Designing a minibinder for a viral thioredoxin domain protein

The target is a thioredoxin domain-containing protein from a viral metagenome, and the sequence shown may be just one domain of it.

Target sequence: MPALPLLTELRDRAHFAEVLQKNPGLFIVKFGAEWCGPCKKIEGLVHEWFEQTNEKVQCAVIDVDEAFDVYAFLKSKKMVNGIPAILCYEKGNINYVPNDVVIGADPEQVGAFFTRCLSKVM

Starting binder, 90 residues: GERLYSREEARRLAVRFSRALFRRHPARISPHLERIRDRNLDRILERRPRLTEAEIRDLFEILFYAFPPRVSEEPLSEEEFEELFDEVMQ

The predicted pose of the binder on its target:
Amino acid sequence: MPALPLLTELRDRAHFAEVLQKNPGLFIVKFGAEWCGPCKKIEGLVHEWFEQTNEKVQCAVIDVDEAFDVYAFLKSKKMVNGIPAILCYEKGNINYVPNDVVIGADPEQVGAFFTRCLSKVM
Amino acid sequence: GERLYSREEARRLAVRFSRALFRRHPARISPHLERIRDRNLDRILERRPRLTEAEIRDLFEILFYAFPPRVSEEPLSEEEFEELFDEVMQ
């Protein structure tokens, strides 16, 4: 189990901003959906990475069908262009522009993303 | 002054917008997609008893950007948004 409880909801942009304000070190959020085949391909890999996080990492798994306000906002700002998408925000970053991102379901790219991000707190 | 829309008017306009959006794409509207739209509209409108036209536009932008992953893989244009906005609001 990840050290901090997994977030499964980002209600709106105000809640997203609150999460960034309370960032313990890293905030790592995955956007996906139940209907998304590529999302399912990396689901286990991402879960394994989240299990290895410590108390300085807040993880989130967000279904885009339940998060229209946040996902539409990020997409409109070209921070994401599809799913799965995994974004990393470092503590102190209160802007919607992530410090790092991986788009798509390439296991090697996903692993490299986590390696880069977690090296900052572990 | 400025025209204000009730929550009920905003929901009606948003439903019309989403259906117009779906008609312009190969994907077909379904009860599942309408349920997802309605649930998200409930969340967005929960604390907005009155909306300005600018807020209606923001609501339409949310729908426009949130739905295309289900309707189409191709990027939608700002021009298409403006056409749909004009169609629904006039």
């Amino acid at each position: 189990m990840p050290a901090l409880p997994l977030l499964t909801e980002l209600r709106d942009r105000a809640h997203f901003a609150e999460v960034l304000q309370k960032n313990p070190g890293l905030f790592i959020v995955k956007f996906g959906a139940e209907w998304c085949g590529p999302c399912k391909k990396i689901e286990g890999l991402v879960h394994e990475w989240f299990e290895q996080t410590n108390e300085k990492v807040q993880c989130a798994v967000i279904d885009v069908d339940e998060a229209f306000d946040v996902y539409a906002f990020l997409k409109s700002k070209k921070m994401v262009n599809g799913i799965p998408a995994i974004l990393c925000y470092e503590k102190g970053n209160i802007n919607y522009v992530p410090n790092d991102v991986v788009i798509g379901a390439d296991p090697e790219q996903v692993g490299a993303f986590f390696t880069r991000c977690l090296s900052k707190v572990m | 002054g400025e025209r204000l829309y009730s929550r009920e008017e905003a929901r009606r306009l948003a439903v019309r917008f989403s259906r117009a959006l779906f008609r312009r794409h190969p994907a077909r509207i379904s009860p599942h997609l309408e349920r997802i739209r309605d649930r998200n509209l409930d969340r967005i409108l929960e604390r907005r008893p009155r909306l300005t036209e600018a807020e209606i536009r923001d609501l339409f932008e949310i729908l426009f950007y949130a739905f295309p992953p289900r309707v189409s893989e191709e990027p939608l244009s700002e021009e298409e948004f403006e056409e749909l906005f004009d169609e629904v609001m006039q």

The target site includes helical residues R13, F68, D69, A72, K75 and S76, and loop residues W35, D65 and E66. The binder faces it with its second and third helices. All structures and binding changes here are computed, not measured. Mutations always belong to the binder, and each variant is compared with the parent sequence, meaning the best design so far.

1. Any predicted binding benefit from I62T? Result: None; it is a liability. In the binder's third helix, I62 packs against target F68, D69 and A72. The smaller, more polar threonine keeps F68 and A72 but loses D69, so reduced packing may be the cost.

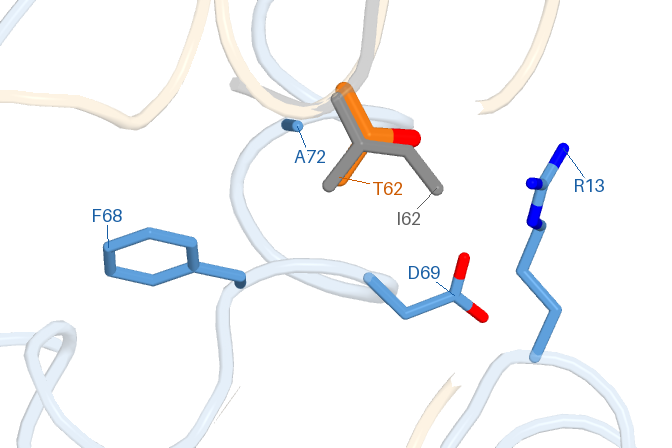
I62T near target R13, F68, D69 and A72, with the old side chain gray, the new one orange and target residues blue. Dashes in these pictures mark polar contacts in a single prediction; the text counts only contacts that most of the models share.

2. How would binding shift if the binder took on I36H+N40H+Y65L? Result: It is predicted to weaken sharply. In the parent, I36 rests on target D65 and F68, N40 hydrogen-bonds to the target D65 backbone, and Y65 covers target A72, K75 and S76. The variant cannot be placed reliably, and no single mutation can be blamed.

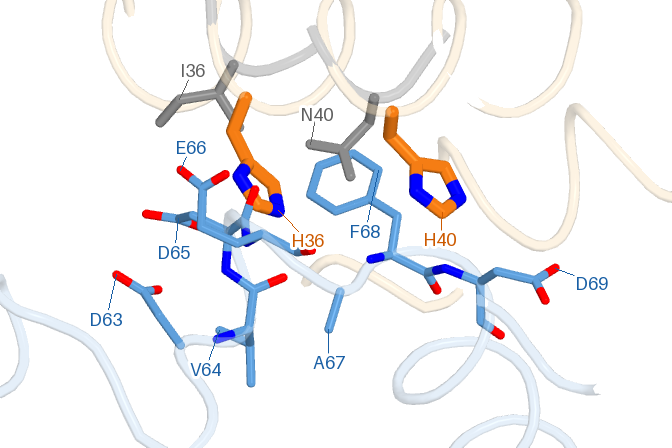
N40H and I36H overlaid on the parent's pose, near target D65, E66 and F68.

3. Determine whether predicted binding rises after F67V. Result: No, it falls steeply. Binder F67, in the third helix, packs against the ring of target F68. Valine is hydrophobic too, but probably too short to replace that aromatic contact, and no dependable complex emerges.

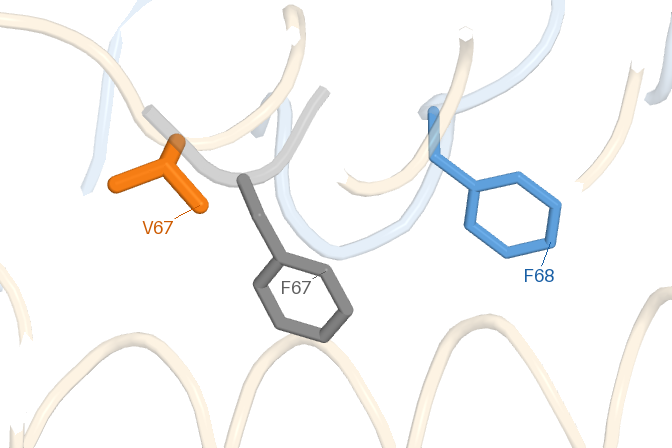
F67V beside target F68.

4. Any predicted binding penalty from R43M+F67Y+P69Y? Result: Yes, a heavy one. Methionine cannot form the salt bridge that binder R43 makes with target E66. The tyrosines add a hydroxyl where F67 meets target F68 and bulk where P69 meets target W35. With the binding mode uncertain, any of these could contribute.

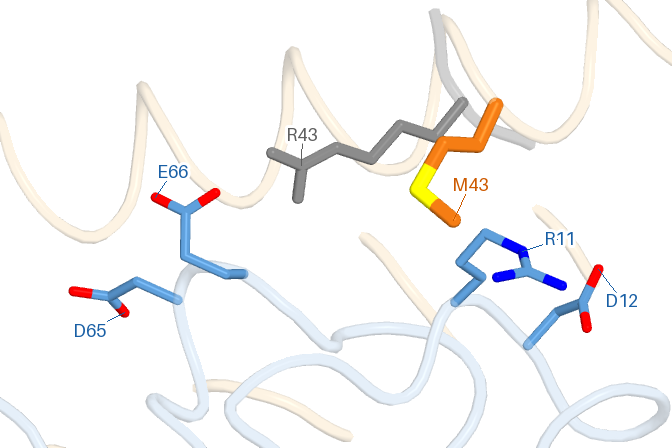
R43M overlaid on the parent's pose, near target R11, D65 and E66.

5. Is N40T expected to be affinity-enhancing or affinity-reducing? Result: Expected to be strongly reducing. From the second helix, binder N40 hydrogen-bonds to the target D65 backbone and lies against target F68. Threonine's shorter, branched side chain may not reach that backbone, although the model finds no reliable arrangement to confirm this.

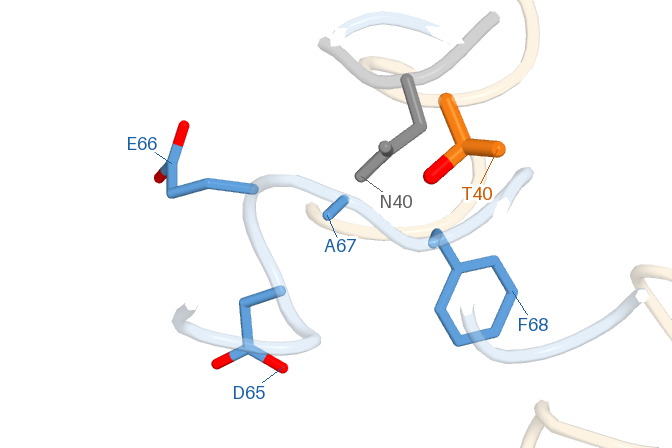
N40T near target D65, E66, A67 and F68.

6. Statement: A66G+P69I+E73P would impair recognition of the target. True? Result: True, recognition is predicted to suffer. Binder A66 packs on target F68 and P69 on target W35, while E73 sits in a loop without steady target contact. Each mutation adds or removes a glycine or proline, which could alter the backbone, but the variant's placement is too uncertain to tell.

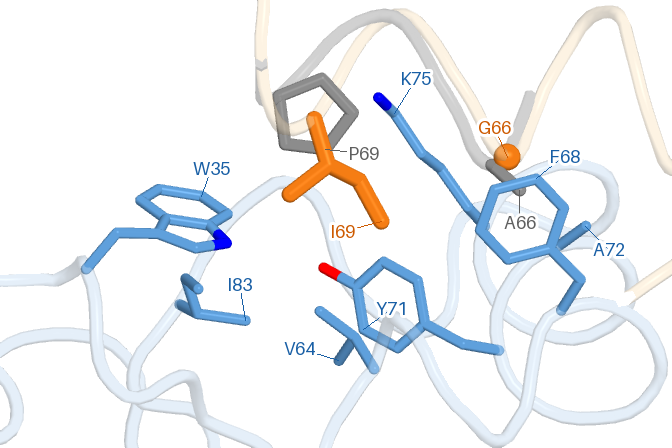
P69I and A66G near target W35, F68, Y71 and A72.

7. Any predicted binding benefit from A66D? Result: None; it is a serious liability. The methyl group of binder A66 sits against target F68. Aspartate probably forces a larger, charged group into a tight nonpolar space, and no convincing complex is found. The starting design is still the parent sequence.

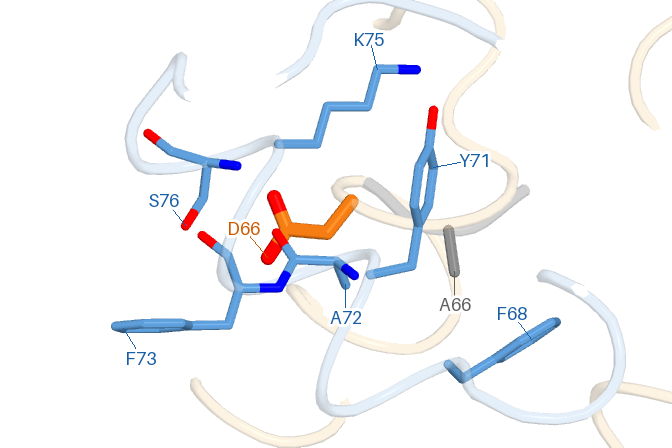
A66D overlaid on the parent's pose, near target F68, Y71 and A72.

8. How would binding shift if the binder took on H32R+I62T+P68E? Result: It is predicted to strengthen. Binder P68 has no steady target contact, whereas E68 forms a salt bridge with target K75. Binder P69 gains packing on target Y71, while R43 loses its packing on target E66. Position 32 makes no steady contact either way, and T62 again keeps target F68 and A72 but not D69. Since I62T alone is unfavorable, the new salt bridge is a plausible source of the gain, though it is not tested separately. All three mutations enter the parent sequence.

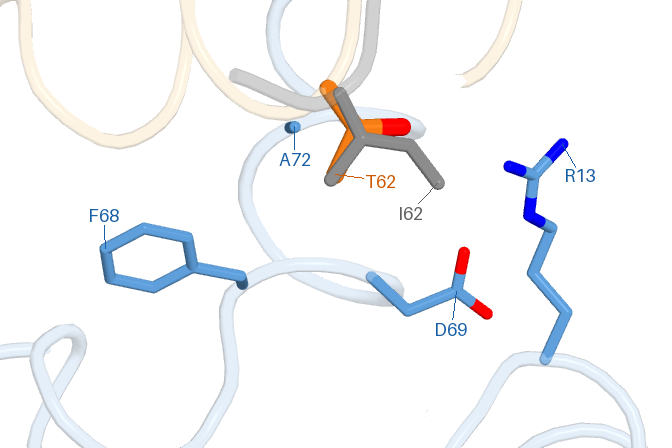
I62T, one of this variant's mutations, near target R13, F68, D69 and A72.

9. Determine whether predicted binding rises after I44H. Result: No, it drops sharply. Binder I44, in the second helix, only grazes target F68, and histidine grazes target D69 instead. Binder N40 also loses a hydrogen bond to the target F68 backbone, suggesting that a marginal residue can matter by supporting its neighbors.

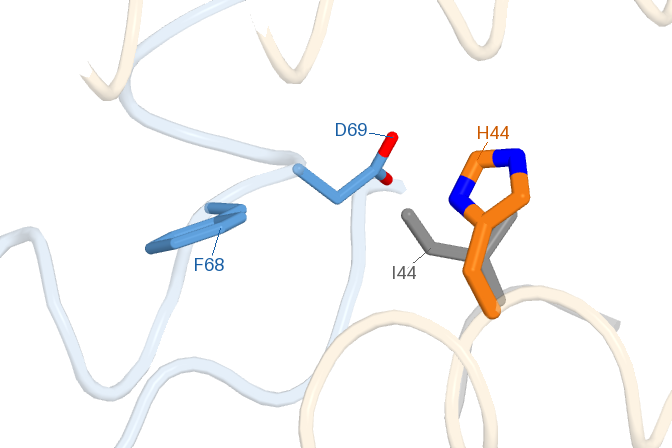
I44H near target F68 and D69.

10. Any predicted binding penalty from T62L+L63V+R70W? Result: Yes, a large one. Binder T62 and L63 both pack on target F68, while R70 lies against target W35 and pairs with target D65. The variant reshapes the first two and removes the charge of the third. It has no trustworthy pose, and the effects cannot be separated.

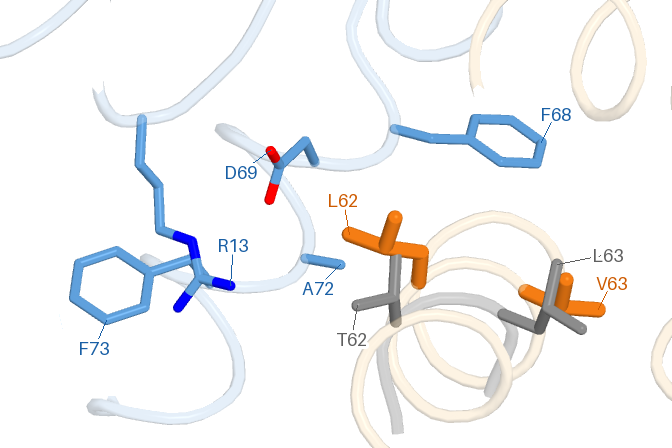
T62L and L63V near target R13, F68, D69 and A72.

11. Is L63Y+Y65N+A66Y expected to be affinity-enhancing or affinity-reducing? Result: Expected to be greatly reducing. Two tyrosines may crowd target F68, where binder L63 and A66 normally fit. Asparagine also offers less surface than Y65 for target A72, K75 and S76. Both explanations are tentative because the complex is poorly defined.

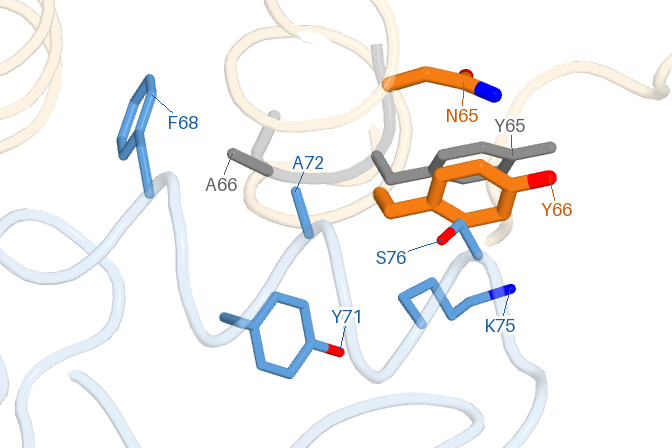
A66Y and Y65N overlaid on the parent's pose, near target F68, A72, K75 and S76.

12. Statement: E61K would impair recognition of the target. True? Result: True, predicted recognition is badly impaired. Either side chain at this third-helix position only brushes target A72, but binder P69 loses its packing on target Y71. The charge reversal may shift the helix, though the local contacts do not explain so large a loss.

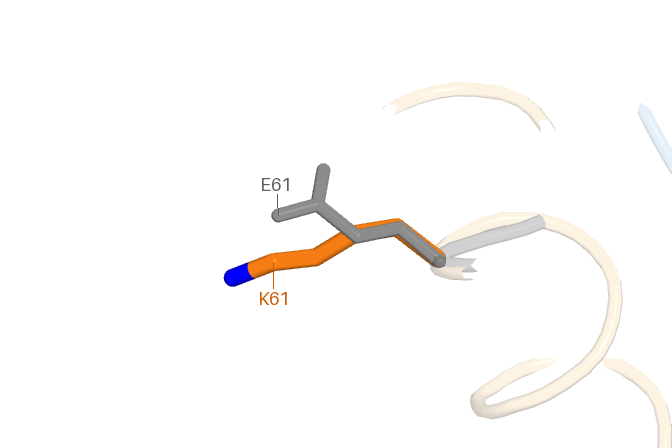
E61K, with no target residue close enough to be drawn.

13. Any predicted binding benefit from A66G? Result: Yes, there is a benefit. Alanine packs on target F68, while glycine makes only slight contact with target F68 and A72. Binder R39 gains a hydrogen bond to the target D65 backbone and T62 gains one to target R13, although R43 loses its salt bridge with target E66. Removing the methyl may let the surfaces settle together. Variant 6 includes the same mutation, but with two others and on a different parent. A66G joins the parent sequence.

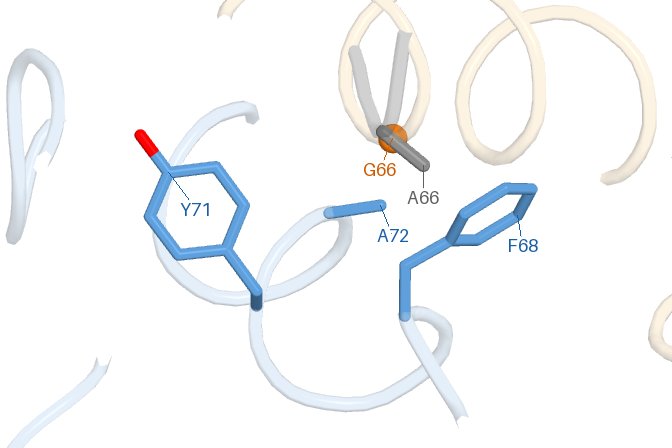
A66G near target F68, Y71 and A72.

14. How would binding shift if the binder took on R39F? Result: It is predicted to weaken greatly. From the second helix, binder R39 forms a salt bridge with target E66 and a hydrogen bond to the target D65 backbone. A phenyl ring can do neither, which probably explains why no reliable complex emerges.

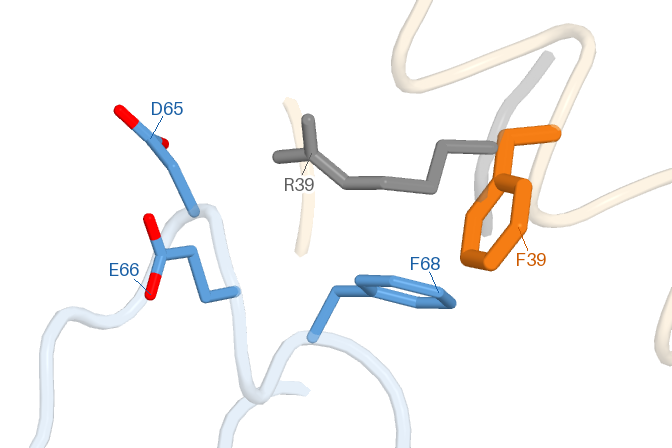
R39F near target D65, E66 and F68.

15. Determine whether predicted binding rises after E61K, now that the parent carries A66G. Result: No, it again falls steeply. Binder E61 still only skims target A72, and this time the lysine variant cannot be placed with confidence. Two losses suggest that a long, positive side chain is unsuitable here, though the contacts do not show why.

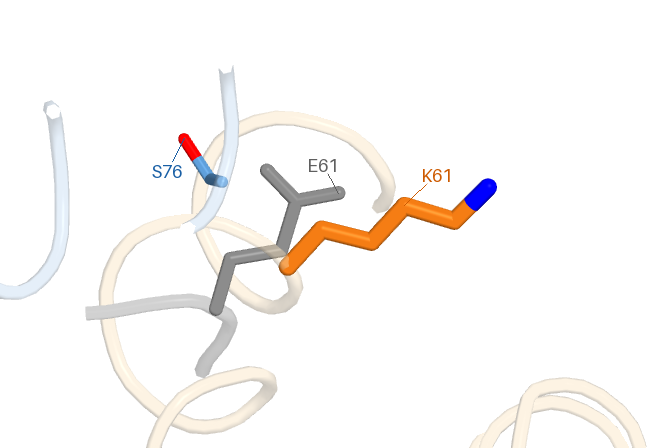
E61K near target S76.

16. Any predicted binding penalty from E68F? Result: Yes, a severe one. Uncharged phenylalanine cannot keep the salt bridge between binder E68 and target K75, and the binding mode becomes uncertain. This supports a role for that charge pair in variant 8, although the ring's bulk could also hurt.

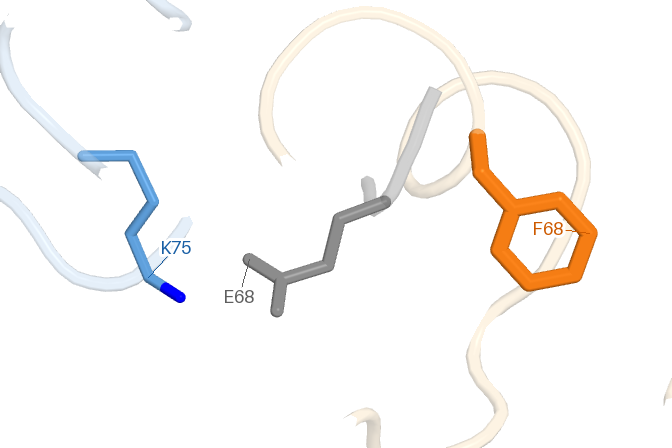
E68F overlaid on the parent's pose, near target K75.

17. Is I36K+G66F+F67M expected to be affinity-enhancing or affinity-reducing? Result: Expected to be strongly reducing. Binder I36, which packs on target D65, becomes charged. Beside target F68, binder position 66 gains a ring and position 67 loses one. Crowding at 66 would fit the earlier variants, but with three mutations and no dependable pose, the cause stays open.

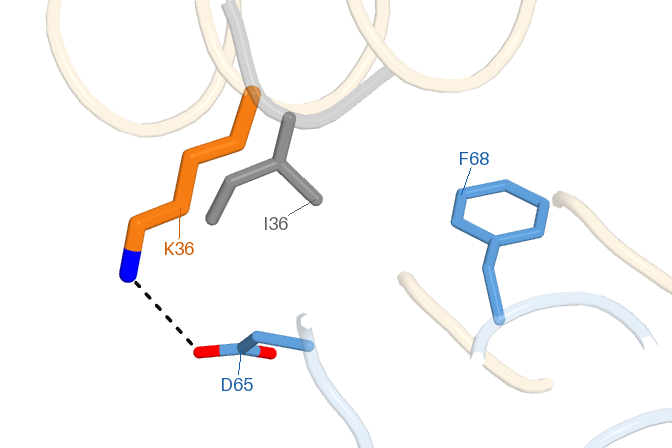
I36K near target D65 and F68.

18. Statement: I36Y would impair recognition of the target. True? Result: True, the predicted impairment is large. In the second helix, binder I36 rests against target D65. Tyrosine may be too bulky for a spot that suits a compact aliphatic side chain, and the model cannot position the variant reliably.

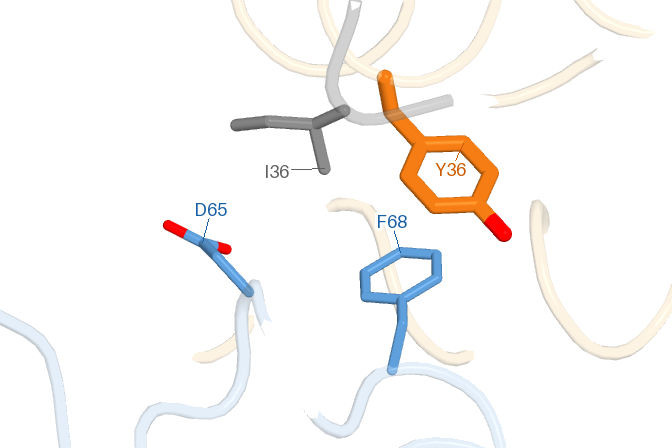
I36Y near target D65 and F68.

19. Any predicted binding benefit from E61T? Result: Yes, it brings a benefit. Threonine keeps the light touch on target A72 and adds one on target S76. However, the hydrogen bonds from binder R39 to the target D65 backbone and from binder T62 to target R13 disappear. A short, neutral residue may suit this edge better than glutamate or lysine, but the contacts do not account for the gain. E61T is kept.

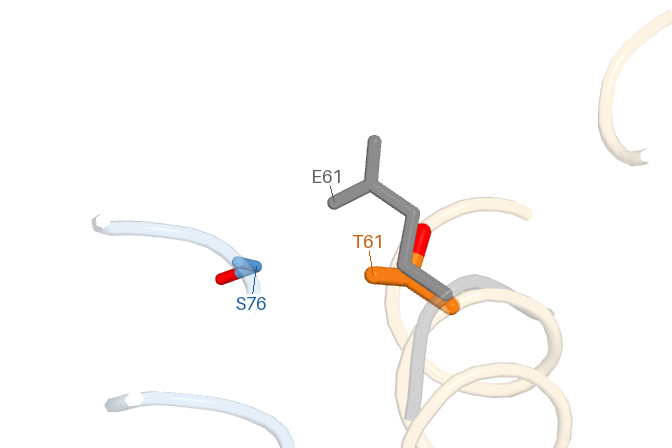
E61T near target S76.

The best design overall is variant 19, which carries H32R+E61T+I62T+A66G+P68E. It is predicted to bind far better than the starting design, and its interface is modelled with confidence.

Final sequence: GERLYSREEARRLAVRFSRALFRRHPARISPRLERIRDRNLDRILERRPRLTEAEIRDLFTTLFYGFEPRVSEEPLSEEEFEELFDEVMQ

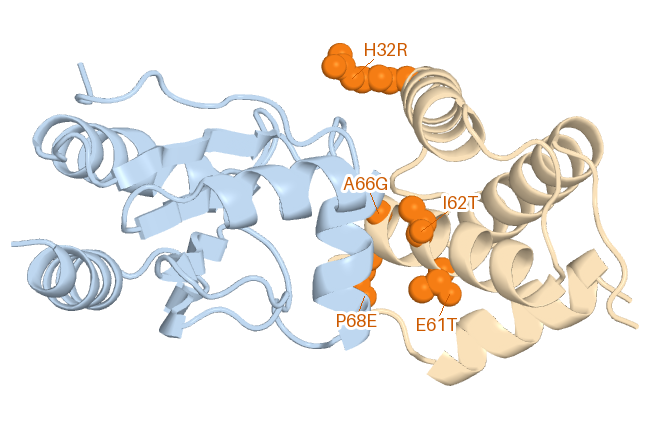
The whole final complex, with the target pale blue, the binder pale orange and side chains that differ from the start as orange spheres.

The predictions favor a binder that surrounds target F68 with closely fitting side chains: aliphatic I36 and L63, aromatic F67, and small T62, with the amide of N40 bonding to the target backbone at D65 and F68. Position 66 does best as glycine, and position 61 as short, neutral threonine. Further along, binder Y65 covers target A72, K75 and S76, while P69 packs on target W35, Y71 and I83.

Around this core, the predictions favor complementary charges: binder R39 and R43 with target E66, R70 with target D65, D58 with target R13, and E68 with target K75. Support is firmest for R39 and E68, which are each mutated alone. D58 is never varied, and R43, L63, Y65, P69 and R70 change only in combinations.

The predictions disfavor shrinking F67, replacing N40 with threonine, putting charge or bulk at 66, and placing aromatic rings at 36, 39 or 68. Histidine at 44 and lysine at 61 are also best avoided, even though those positions hardly reach the target.